Interviewer: The target is the CBS domain-containing protein from Pyrodictium, possibly one domain of it. Its sequence is: MSCVECIDSYVAGDIMTSSLVTVKPSDSIRVAAKRMSEKNVGSVLVVDNHGNLVGILTERDLVRIVAEGVDPDTPVEKVMTRKLVTAEPGESLVGILCKMLRHNIRHVPVVMDRKPVGIISMRDLVRIEAAEQQLCVPG
The binder is a minibinder, and the starting design reads: GIELDFEVTRPADSDQPNSFFANQLVRYNGEDVPAFVAVFIDEEEDKTIVYVWLKETNRRIKIEDPPDIEVEEDEDGNVTVTVSYYGDDDDQ

Folding the sequences together gives this model.
């Protein structure tokens, strides 16, 4: 899907999920998977002792981890995505959608100076489009 | 000058107990304006960072180690940070 012009009435800060689900780098994959299940979320943010975002682990990652036979007691820091694609609170939803498409990801953490303040999923963007019929206008 | 006053609360069950953020109205130079606020407290390094994004003007204010931060915990374990800040003139 190419990036098209969308109605720009929304930015990340307006729609992001602020009730973050996090784990520590030393927490196991099992703990991370349990948090995703219990909180009904598709990803967890990995946050260090200083509050800095250092990684993300997604349901897509868990599929790969199971396929590779990785021990579920392995710390998330050994399997997490470290090269993060993030947004700032003022970034437009169109910009965030473009990041998701360009990087083939479905979750974008929202950060300020490496501190996570929210997360936006493709599911969130679909909900906005369905409710507003305004997320994207074909060009 | 900048005059900025707000409170922000995080719930008792937060995964990030030293991070406080919300969309809310803040008192900015005598007026209540819509903003995104964030306060990050690093107890190990004894540092506090405050961010305020003023949505109507798209102005972003960052304050490091502000002098007037109050932290209060209620009986349910929710924690509220109160920020009161007065900065010198217009360079921000």
């Amino acid at each position: 899907m190419s990036c098209v012009e969308c109605i720009d009435s929304y930015v990340a800060g307006d729609i992001m999920t602020s009730s973050l689900v996090t784990v520590k780098p030393s927490d196991s994959i099992r703990v991370a998977a349990k948090r995703m299940s219990e909180k009904n979320v598709g990803s967890v943010l990995v946050v260090d002792n200083h509050g800095n975002l250092v990684g993300i682990l997604t349901e897509r990652d868990l599929v790969r981890i199971v396929a590779e036979g990785v021990d579920p007691d392995t710390p998330v820091e050994k399997v997490m995505t470290r090269k993060l694609v993030t947004a700032e609170p003022g970034e437009s939803l169109v910009g965030i959608l473009c990041k998701m498409l360009r990087h083939n990801i479905r979750h974008v953490p929202v950060v300020m100076d490496r501190k996570p303040v929210g997360i936006i999923s493709m599911r969130d963007l679909v909900r906005i489009e369905a409710a507003e019929q305004q997320l994207c206008v074909p060009g | 000058g900048i005059e900025l006053d707000f409170e922000v609360t995080r719930p008792a069950d937060s995964d990030q107990p030293n991070s406080f953020f919300a969309n809310q109205l803040v008192r900015y130079n005598g007026e209540d304006v819509p903003a995104f606020v964030a306060v990050f407290i690093d107890e190990e390094e004894d540092k506090t960072i405050v961010y305020v994004w003023l949505k109507e003007t798209n102005r972003r204010i960052k304050i490091e180690d502000p002098p007037d931060i109050e932290v209060e915990e209620d009986e349910d374990g929710n924690v509220t940070v109160t920020v009161s800040y007065y900065g010198d003139d217009d360079d921000q």
Structures and outcomes alike here are computed by structure prediction; nobody has measured any of this binding. So, the first step is F36Q + F40D, two replacements on one strand of the binder. Does this variant outperform the starting design, our first reference?

Designer: No, it is predicted to underperform by a wide margin. In the reference, F36 lies against the target's M16, P89, M112 and V117, while F40 covers the target's K115 and V117. With Q36 and D40 the model no longer places the binder with any confidence, so there are no new contacts to read. A likely reason is that polar and charged side chains suit this largely nonpolar patch poorly. The two changes come together, so neither can be blamed alone. The starting design remains the reference.

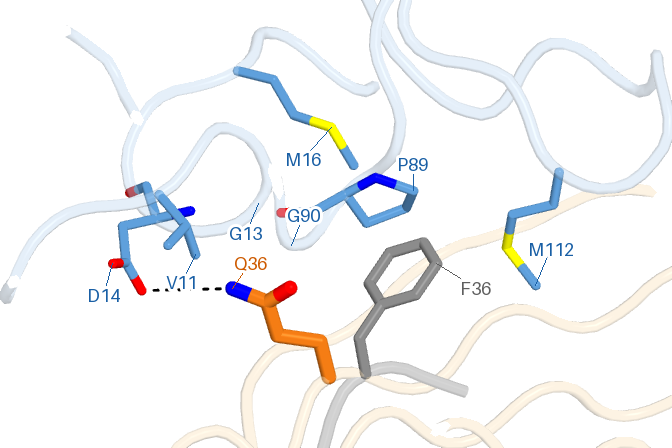
F36Q in close-up, with the old side chain in gray, the new one in orange and target residues including M16, P89 and M112 in blue. Here and below, any dashes link polar atoms that lie close in one sampled model; the description keeps to bonds found in a majority of the models.

Interviewer: Next is D15E, in a binder loop. It keeps the negative charge and lengthens the side chain. Is it an upgrade?

Designer: No, a predicted downgrade, and a plain one. D15 makes a hydrogen bond to the backbone of the target's T22, forms a salt bridge with the target's R35, and nestles against T22. E15 keeps the hydrogen bond and the salt bridge but loses the close contact with T22. Nearby, the binder's Q16 picks up the target's L20, which evidently doesn't compensate. My inference is that the longer acid fits less snugly here. The reference is unchanged.

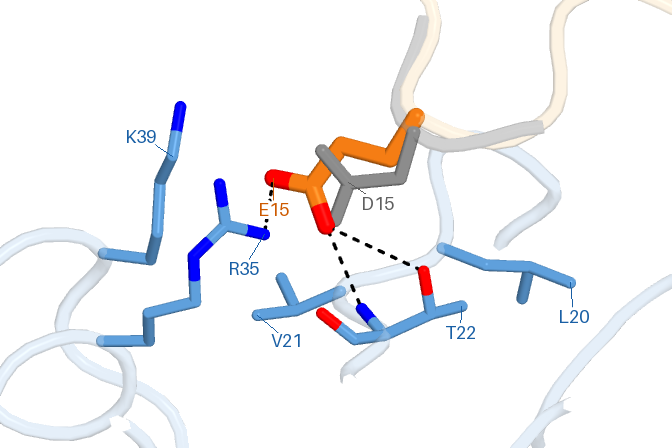
D15E in close-up, beside the target's T22, R35 and K39.

Interviewer: Then Y51I + R60Q, on two neighboring strands of the binder. If this variant were made, would it lose grip on the target?

Designer: No, its grip is predicted to tighten, by a plain margin. The contacts alone wouldn't suggest that. Y51 touches the target's M112 and D113 and hydrogen-bonds to D113; I51 keeps only M112. R60 has a salt bridge with the target's E88; Q60 merely grazes E88 and M112. One possible reason is that nonpolar I51 is a good match for M112, but the pair can't be separated, and the listed contacts don't account for the gain. Both replacements carry forward into the new reference.

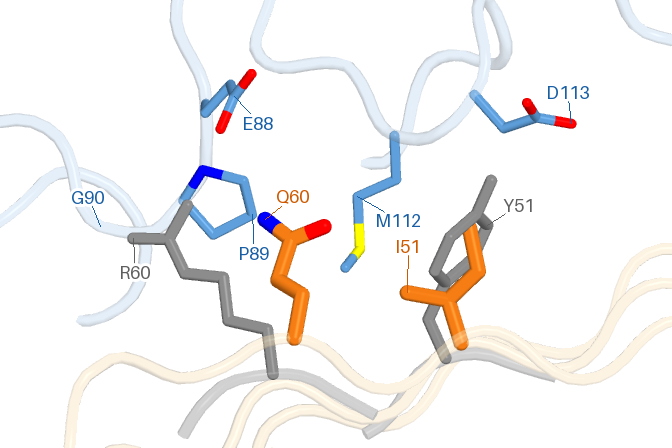
Y51I + R60Q in close-up, near the target's E88, M112 and D113.

Interviewer: From that reference, the next step is A38R + I49V. Both residues sit on strands, at the margin of the contact area. Would this variant bind the target better or worse?

Designer: Far worse than the reference, by prediction. A38 only skims the target's M112, and I49 only skims the target's D113, so little direct contact is at stake. Yet with R38 and V49 the model finds no binding arrangement it trusts. A38R is the more drastic change, since a long, charged side chain replaces a very small one, and crowding is a plausible cause. Still, the step doesn't isolate it from I49V. The reference stays.

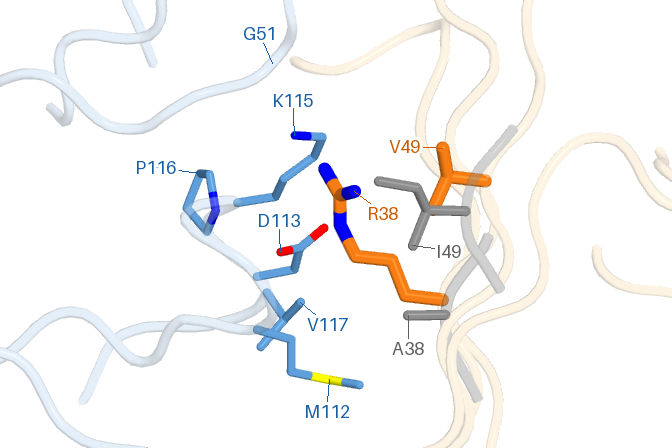
A38R + I49V in close-up, near the target's M112, D113 and K115.

Interviewer: W53F keeps an aromatic ring but a smaller one, on a binder strand. Does it outperform the reference?

Designer: No, it is predicted to underperform badly. W53 spans the target's V11, P89 and G90; F53 still reaches P89 and G90 but gives up V11. Elsewhere, the binder's N23 loses a hydrogen bond to the backbone of the target's G13, and K55 loses its salt bridge with the target's D14. The binder's Q16 and K62 gain contacts with the target's L20 and D113 respectively. The smaller ring probably covers too little of this surface. W53 stays.

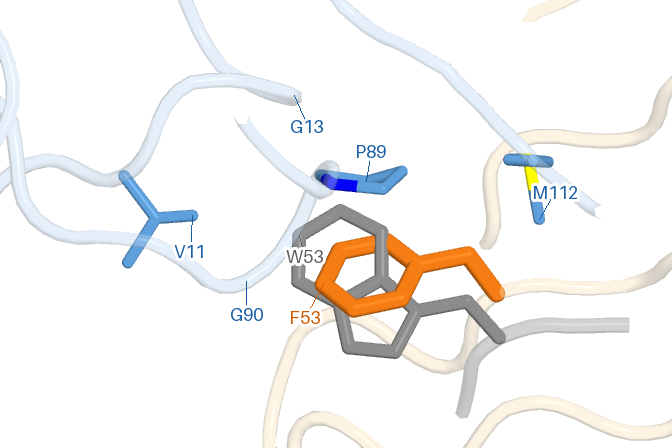
W53F in close-up, over the target's V11, P89 and G90.

Interviewer: The same position again, with W53L. This one is nonpolar but has no ring. Is it an upgrade?

Designer: No, it's a large downgrade in the predictions. L53 holds on to the target's P89 and loses both V11 and G90. The binder's Q16 gains a hydrogen bond to the backbone of the target's P116, but that doesn't rescue the design. As with W53F, lost size is the likeliest explanation: a nonpolar character alone doesn't seem to be enough here. The reference is unchanged.

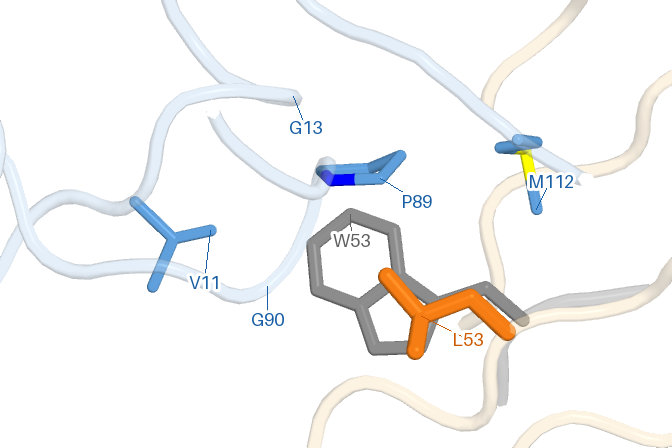
W53L in close-up, over the target's V11, P89 and G90.

Interviewer: F21Y adds a hydroxyl group to an aromatic ring on another binder strand. If it were made, would the design lose grip?

Designer: No, its grip is expected to stay about the same. F21 rests on the target's S18, L20 and V117. Y21 keeps S18 and V117, loses L20, and gains a hydrogen bond to the backbone of S18. The ring is retained, and the new polar contact may roughly offset the lost nonpolar one. With no predicted gain, F21 is what goes forward.

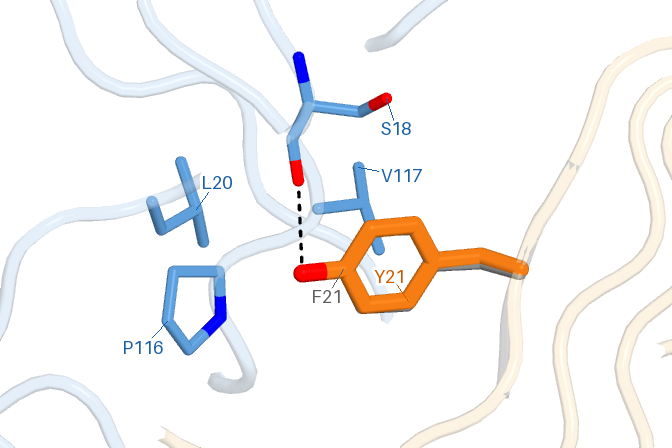
F21Y in close-up, beside the target's S18, L20 and V117.

Interviewer: Now I51Y + F40L. The first restores the starting tyrosine at 51, and the second trims the ring at 40. Would this variant bind better or worse than the reference?

Designer: Neither; the prediction is about the same. Y51 regains the target's D113, including a hydrogen bond, and touches M112 and K115. L40 keeps K115 but loses the target's V117. Around them, the binder's W53 gains M112 and Q60 gains a hydrogen bond to the target's E88, while N23 and K55 lose their links to the target's G13 and D14. Gains and losses may cancel, but the step can't say what either replacement does alone. I51 and F40 stay in the reference.

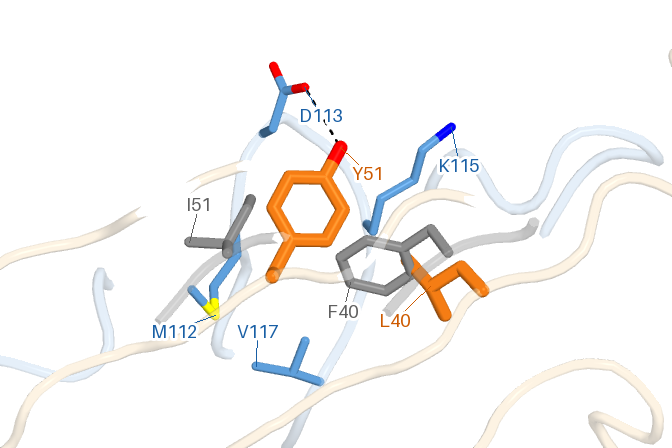
I51Y + F40L in close-up, near the target's M112, D113, K115 and V117.

Interviewer: Q16N shortens a polar side chain in the loop next to D15. Does it outperform the reference?

Designer: Yes, it is predicted to outperform, plainly. Q16 only rests against the target's T22 in the reference; N16 does that and hydrogen-bonds to T22 too. Perhaps the shorter amide simply suits this spot better. The rest is mixed: the binder's E44 gains a hydrogen bond to the target's N49 and K62 touches D113, but N23 and K55 lose their links to G13 and D14, and F40 loses V117. So the contacts explain the gain only in part. Q16N joins the reference.

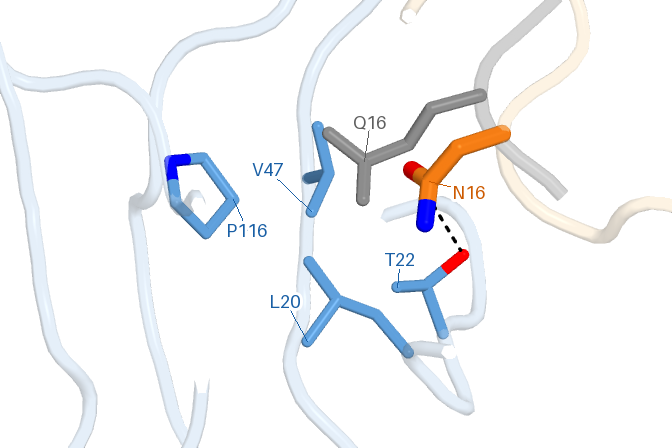
Q16N in close-up, beside the target's L20, T22 and P116.

Interviewer: Next, F36R + Q60Y. Position 36 is back, this time with a positive charge, alongside a ring at 60. Is it an upgrade?

Designer: No, a severe downgrade, as modelled. F36 sits against the target's M16, M112 and V117, and Q60 touches M112 and hydrogen-bonds to the target's E88. With R36 and Y60, the model can't settle on a credible docking. Putting a charge among those nonpolar target residues is a plausible cause, though Q60Y may contribute. The reference holds.

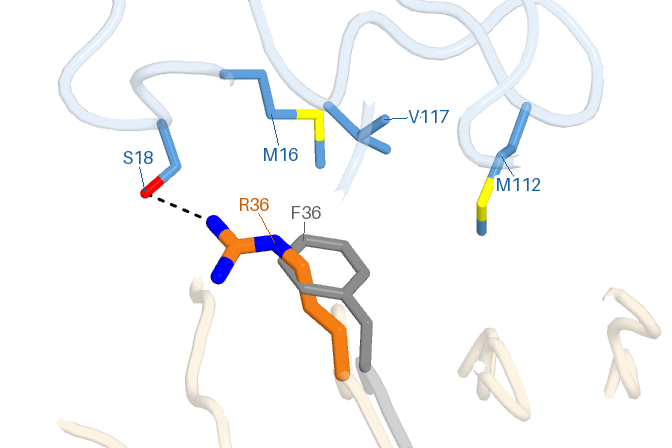
F36R in close-up, facing the target's M16, M112 and V117.

Interviewer: Q60F puts a ring at position 60 on its own. If this variant were made, would it lose grip on the target?

Designer: Yes, its grip is predicted to loosen, by a plain margin. F60 keeps the target's M112 and gains P89, but it loses the hydrogen bond to E88. The binder's N16 also loses its hydrogen bond to T22, though F40 regains V117. The inference is that a nonpolar side chain leaves the charged E88 without a polar partner. Q60 stays in the reference.

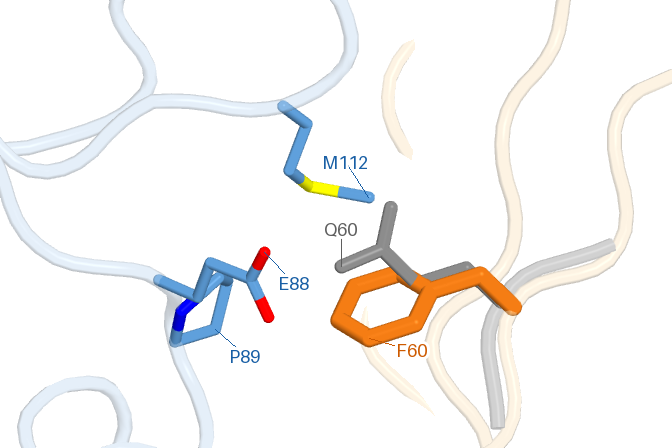
Q60F in close-up, near the target's E88, P89 and M112.

Interviewer: And Q60I, nonpolar again but without the ring. Better or worse than the reference?

Designer: Worse than the reference, according to the model, and plainly so. I60 has no hydrogen bond to the target's E88 and only brushes M112. The reasoning for Q60F applies here as well: isoleucine has nothing polar to offer E88. The reference doesn't change.

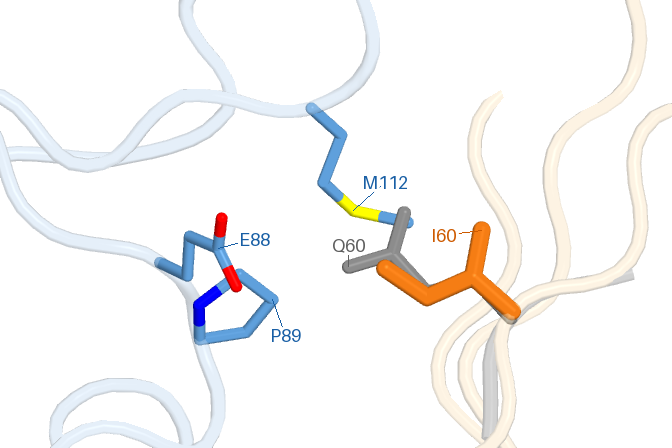
Q60I in close-up, near the target's E88, P89 and M112.

Interviewer: F21I returns to position 21 and swaps the aromatic ring for a branched aliphatic side chain. Does it outperform the reference?

Designer: No, it is predicted to underperform by a large margin. The direct contacts don't show why: F21 and I21 both touch the target's S18 and V117. Changes appear elsewhere, as E44 loses its hydrogen bond to the target's N49, and I51 and K62 both lose contact with D113. F40 gains V117. Loss of the aromatic ring is a reasonable suspect, but only that. F21 remains.

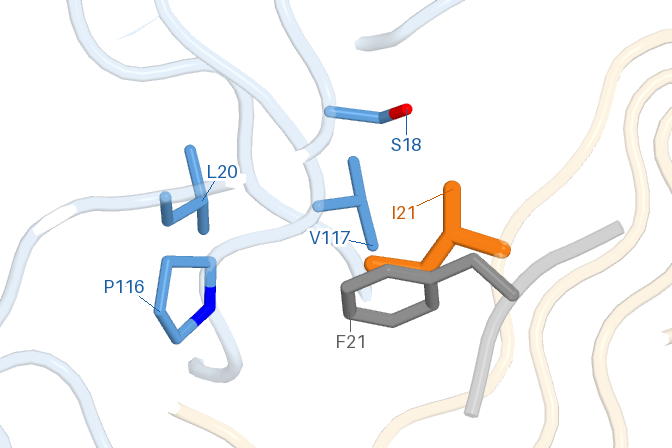
F21I in close-up, beside the target's S18, L20 and V117.

Interviewer: E44D shortens an acid in a binder loop. Is it an upgrade?

Designer: No, more of a sidegrade in the predictions. E44 hydrogen-bonds to the target's N49; D44 is merely close to N49 and H50. The shorter acid probably can't reach as well, yet the expected binding hardly moves, which hints that this hydrogen bond matters little. E44 stays in the reference.

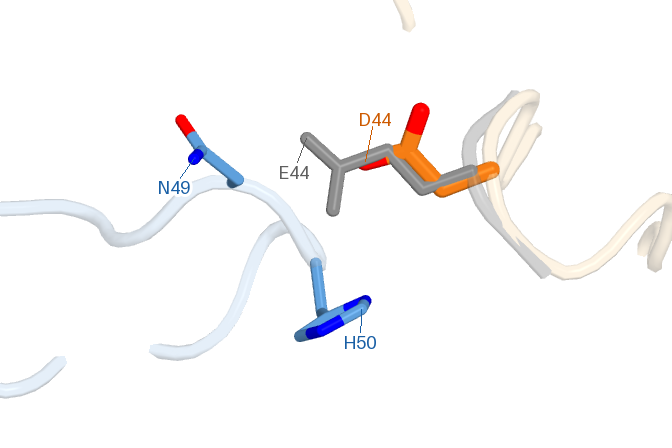
E44D in close-up, near the target's N49 and H50.

Interviewer: D15Y trades the loop's acid for a large aromatic residue. If it were made, would the design lose grip?

Designer: No, its grip is predicted to tighten, plainly. D15 has a salt bridge with the target's R35, and that goes. In return, Y15 spreads over the target's V21, R35 and K39 and hydrogen-bonds to E38, while its backbone stays hydrogen-bonded to T22. Nearby, the binder's D13 gains a salt bridge with K39, and N16 and F21 both reach L20. N16 loses its hydrogen bond to T22, and K62 loses contact with D113. The larger contact area likely outweighs the lost charge pairing. D15Y enters the reference.

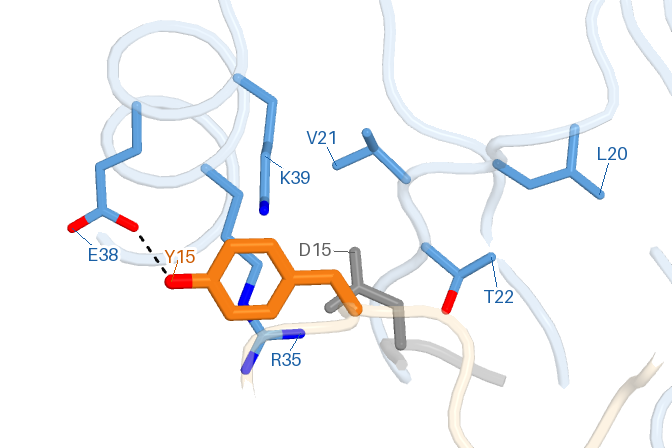
D15Y in close-up, beside the target's V21, R35, E38 and K39.

Interviewer: F21W, a bigger ring at 21. Would it bind better or worse than the reference?

Designer: Worse than the reference, the model suggests, by a plain margin. W21 touches the same target residues as F21, namely S18, L20 and V117. The losses are in the neighboring loop: D13 loses its salt bridge with K39, and Y15 loses its hydrogen bond to E38 and one backbone hydrogen bond with T22. The extra bulk may disturb that loop. F21 stays.

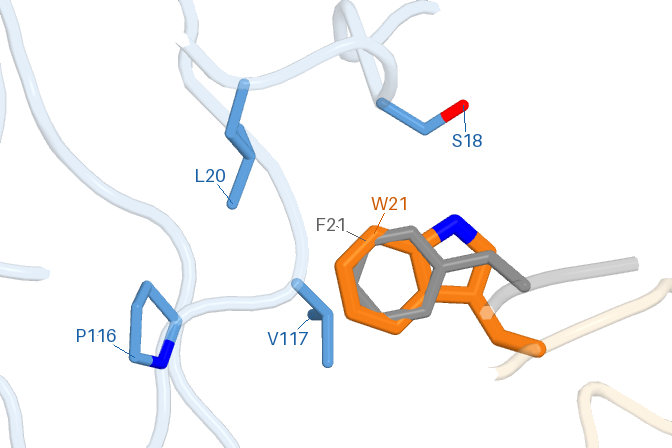
F21W in close-up, beside the target's S18, L20 and V117.

Interviewer: E44A removes the acid at 44 altogether. Does it outperform the reference?

Designer: No, the two are predicted to perform alike. E44 hydrogen-bonds to the target's N49 and rests against it; A44 is too small to do more than sit near N49 and H50. K62 regains contact with D113. Together with E44D, this suggests that the acid is dispensable. The reference keeps E44.

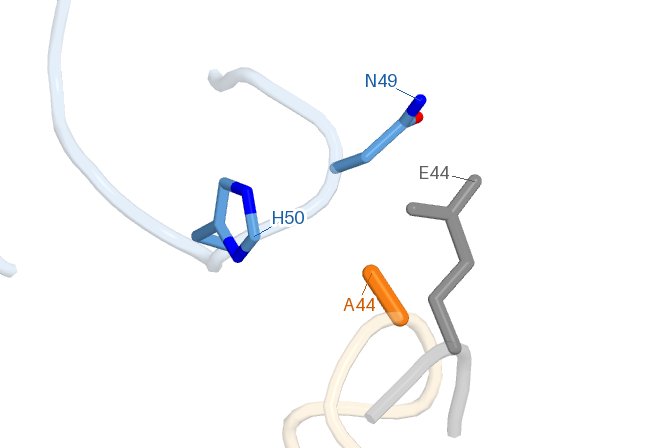
E44A in close-up, near the target's N49 and H50.

Interviewer: F21K places a positive charge at 21. Is it an upgrade?

Designer: No, a large predicted downgrade. K21 still touches the target's L20 and V117 but loses S18. D13 loses its salt bridge with K39, and Y15 loses backbone hydrogen bonds with T22. N16 regains its hydrogen bond to T22, and K62 touches D113, without rescuing the design. A charged side chain is probably a poor match for L20 and V117. The reference is unchanged.

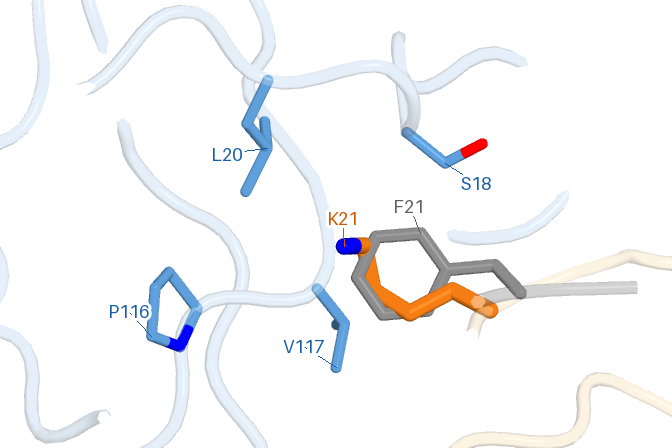
F21K in close-up, beside the target's S18, L20 and V117.

Interviewer: Then E44R + Q60R, two arginines at once. If this variant were made, would it lose grip on the target?

Designer: Yes, its grip is predicted to loosen greatly. R44 still rests on the target's N49 but loses the hydrogen bond. R60 gains a salt bridge with E88 and gives up M112. Those contacts don't explain so large a drop, and the step can't divide the blame. The reference stands.

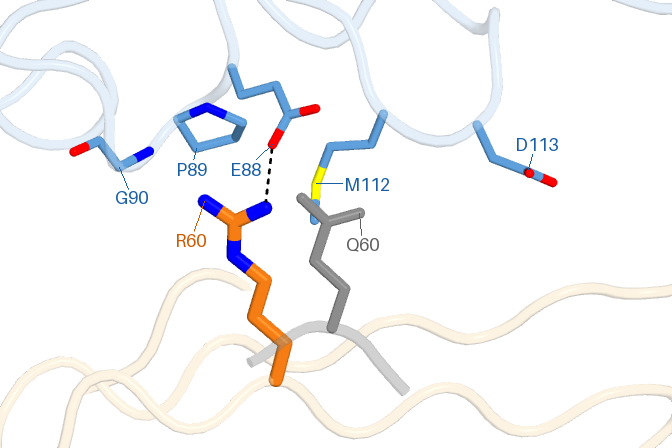
Q60R in close-up, near the target's E88, M112 and D113.

Interviewer: Where does that leave the design?

Designer: The best design overall is the reference carrying Y51I + R60Q, Q16N and D15Y. It is predicted to bind far better than the starting design, with a confidently modelled interface. Its sequence is: GIELDFEVTRPADSYNPNSFFANQLVRYNGEDVPAFVAVFIDEEEDKTIVIVWLKETNRQIKIEDPPDIEVEEDEDGNVTVTVSYYGDDDDQ

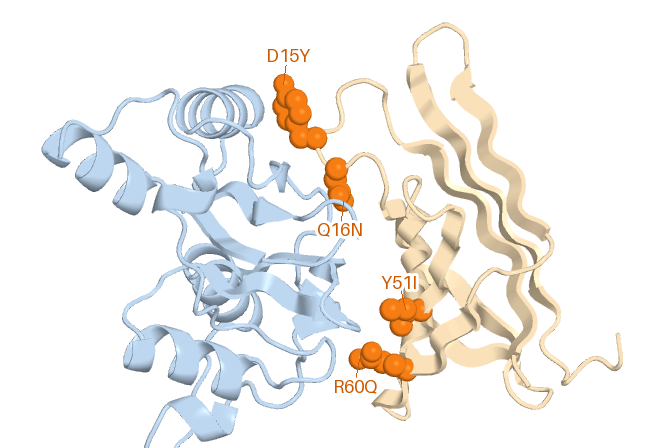
The whole final complex, with the target in pale blue, the binder in pale orange, and the side chains that differ from the start as orange spheres.

Interviewer: So what does this target want from a binder?

Designer: The predictions favor a nonpolar, aromatic core. Position 53 wants the full size of tryptophan over the target's V11, P89 and G90; phenylalanine and leucine both cost a lot. Position 21 wants a phenylalanine-sized ring near S18, L20 and V117. Tyrosine is tolerated, tryptophan is worse, and isoleucine and lysine are much worse. F36, against M16, M112 and V117, looks best left nonpolar, although both of its polar or charged replacements were tried with a partner. F40 is less certain: leucine appears tolerable alongside I51Y, while aspartate fails alongside F36Q.

At the edge, position 15 favors a broad tyrosine that reaches V21, R35, E38 and K39 over a small acid, and position 16 favors asparagine over glutamine near T22. Position 60 favors glutamine, which can serve both E88 and M112; phenylalanine and isoleucine alone are worse. Arginine there is unresolved, because it was only ever exchanged together with another residue. The same caution covers isoleucine at 51.

Position 44 looks forgiving of aspartate or alanine, so it is a poor place to seek gains. What the predictions advise against is charge within the nonpolar core, shrinking W53, and judging a replacement by its contacts alone: a new salt bridge doesn't guarantee a better design, and losing one doesn't doom it.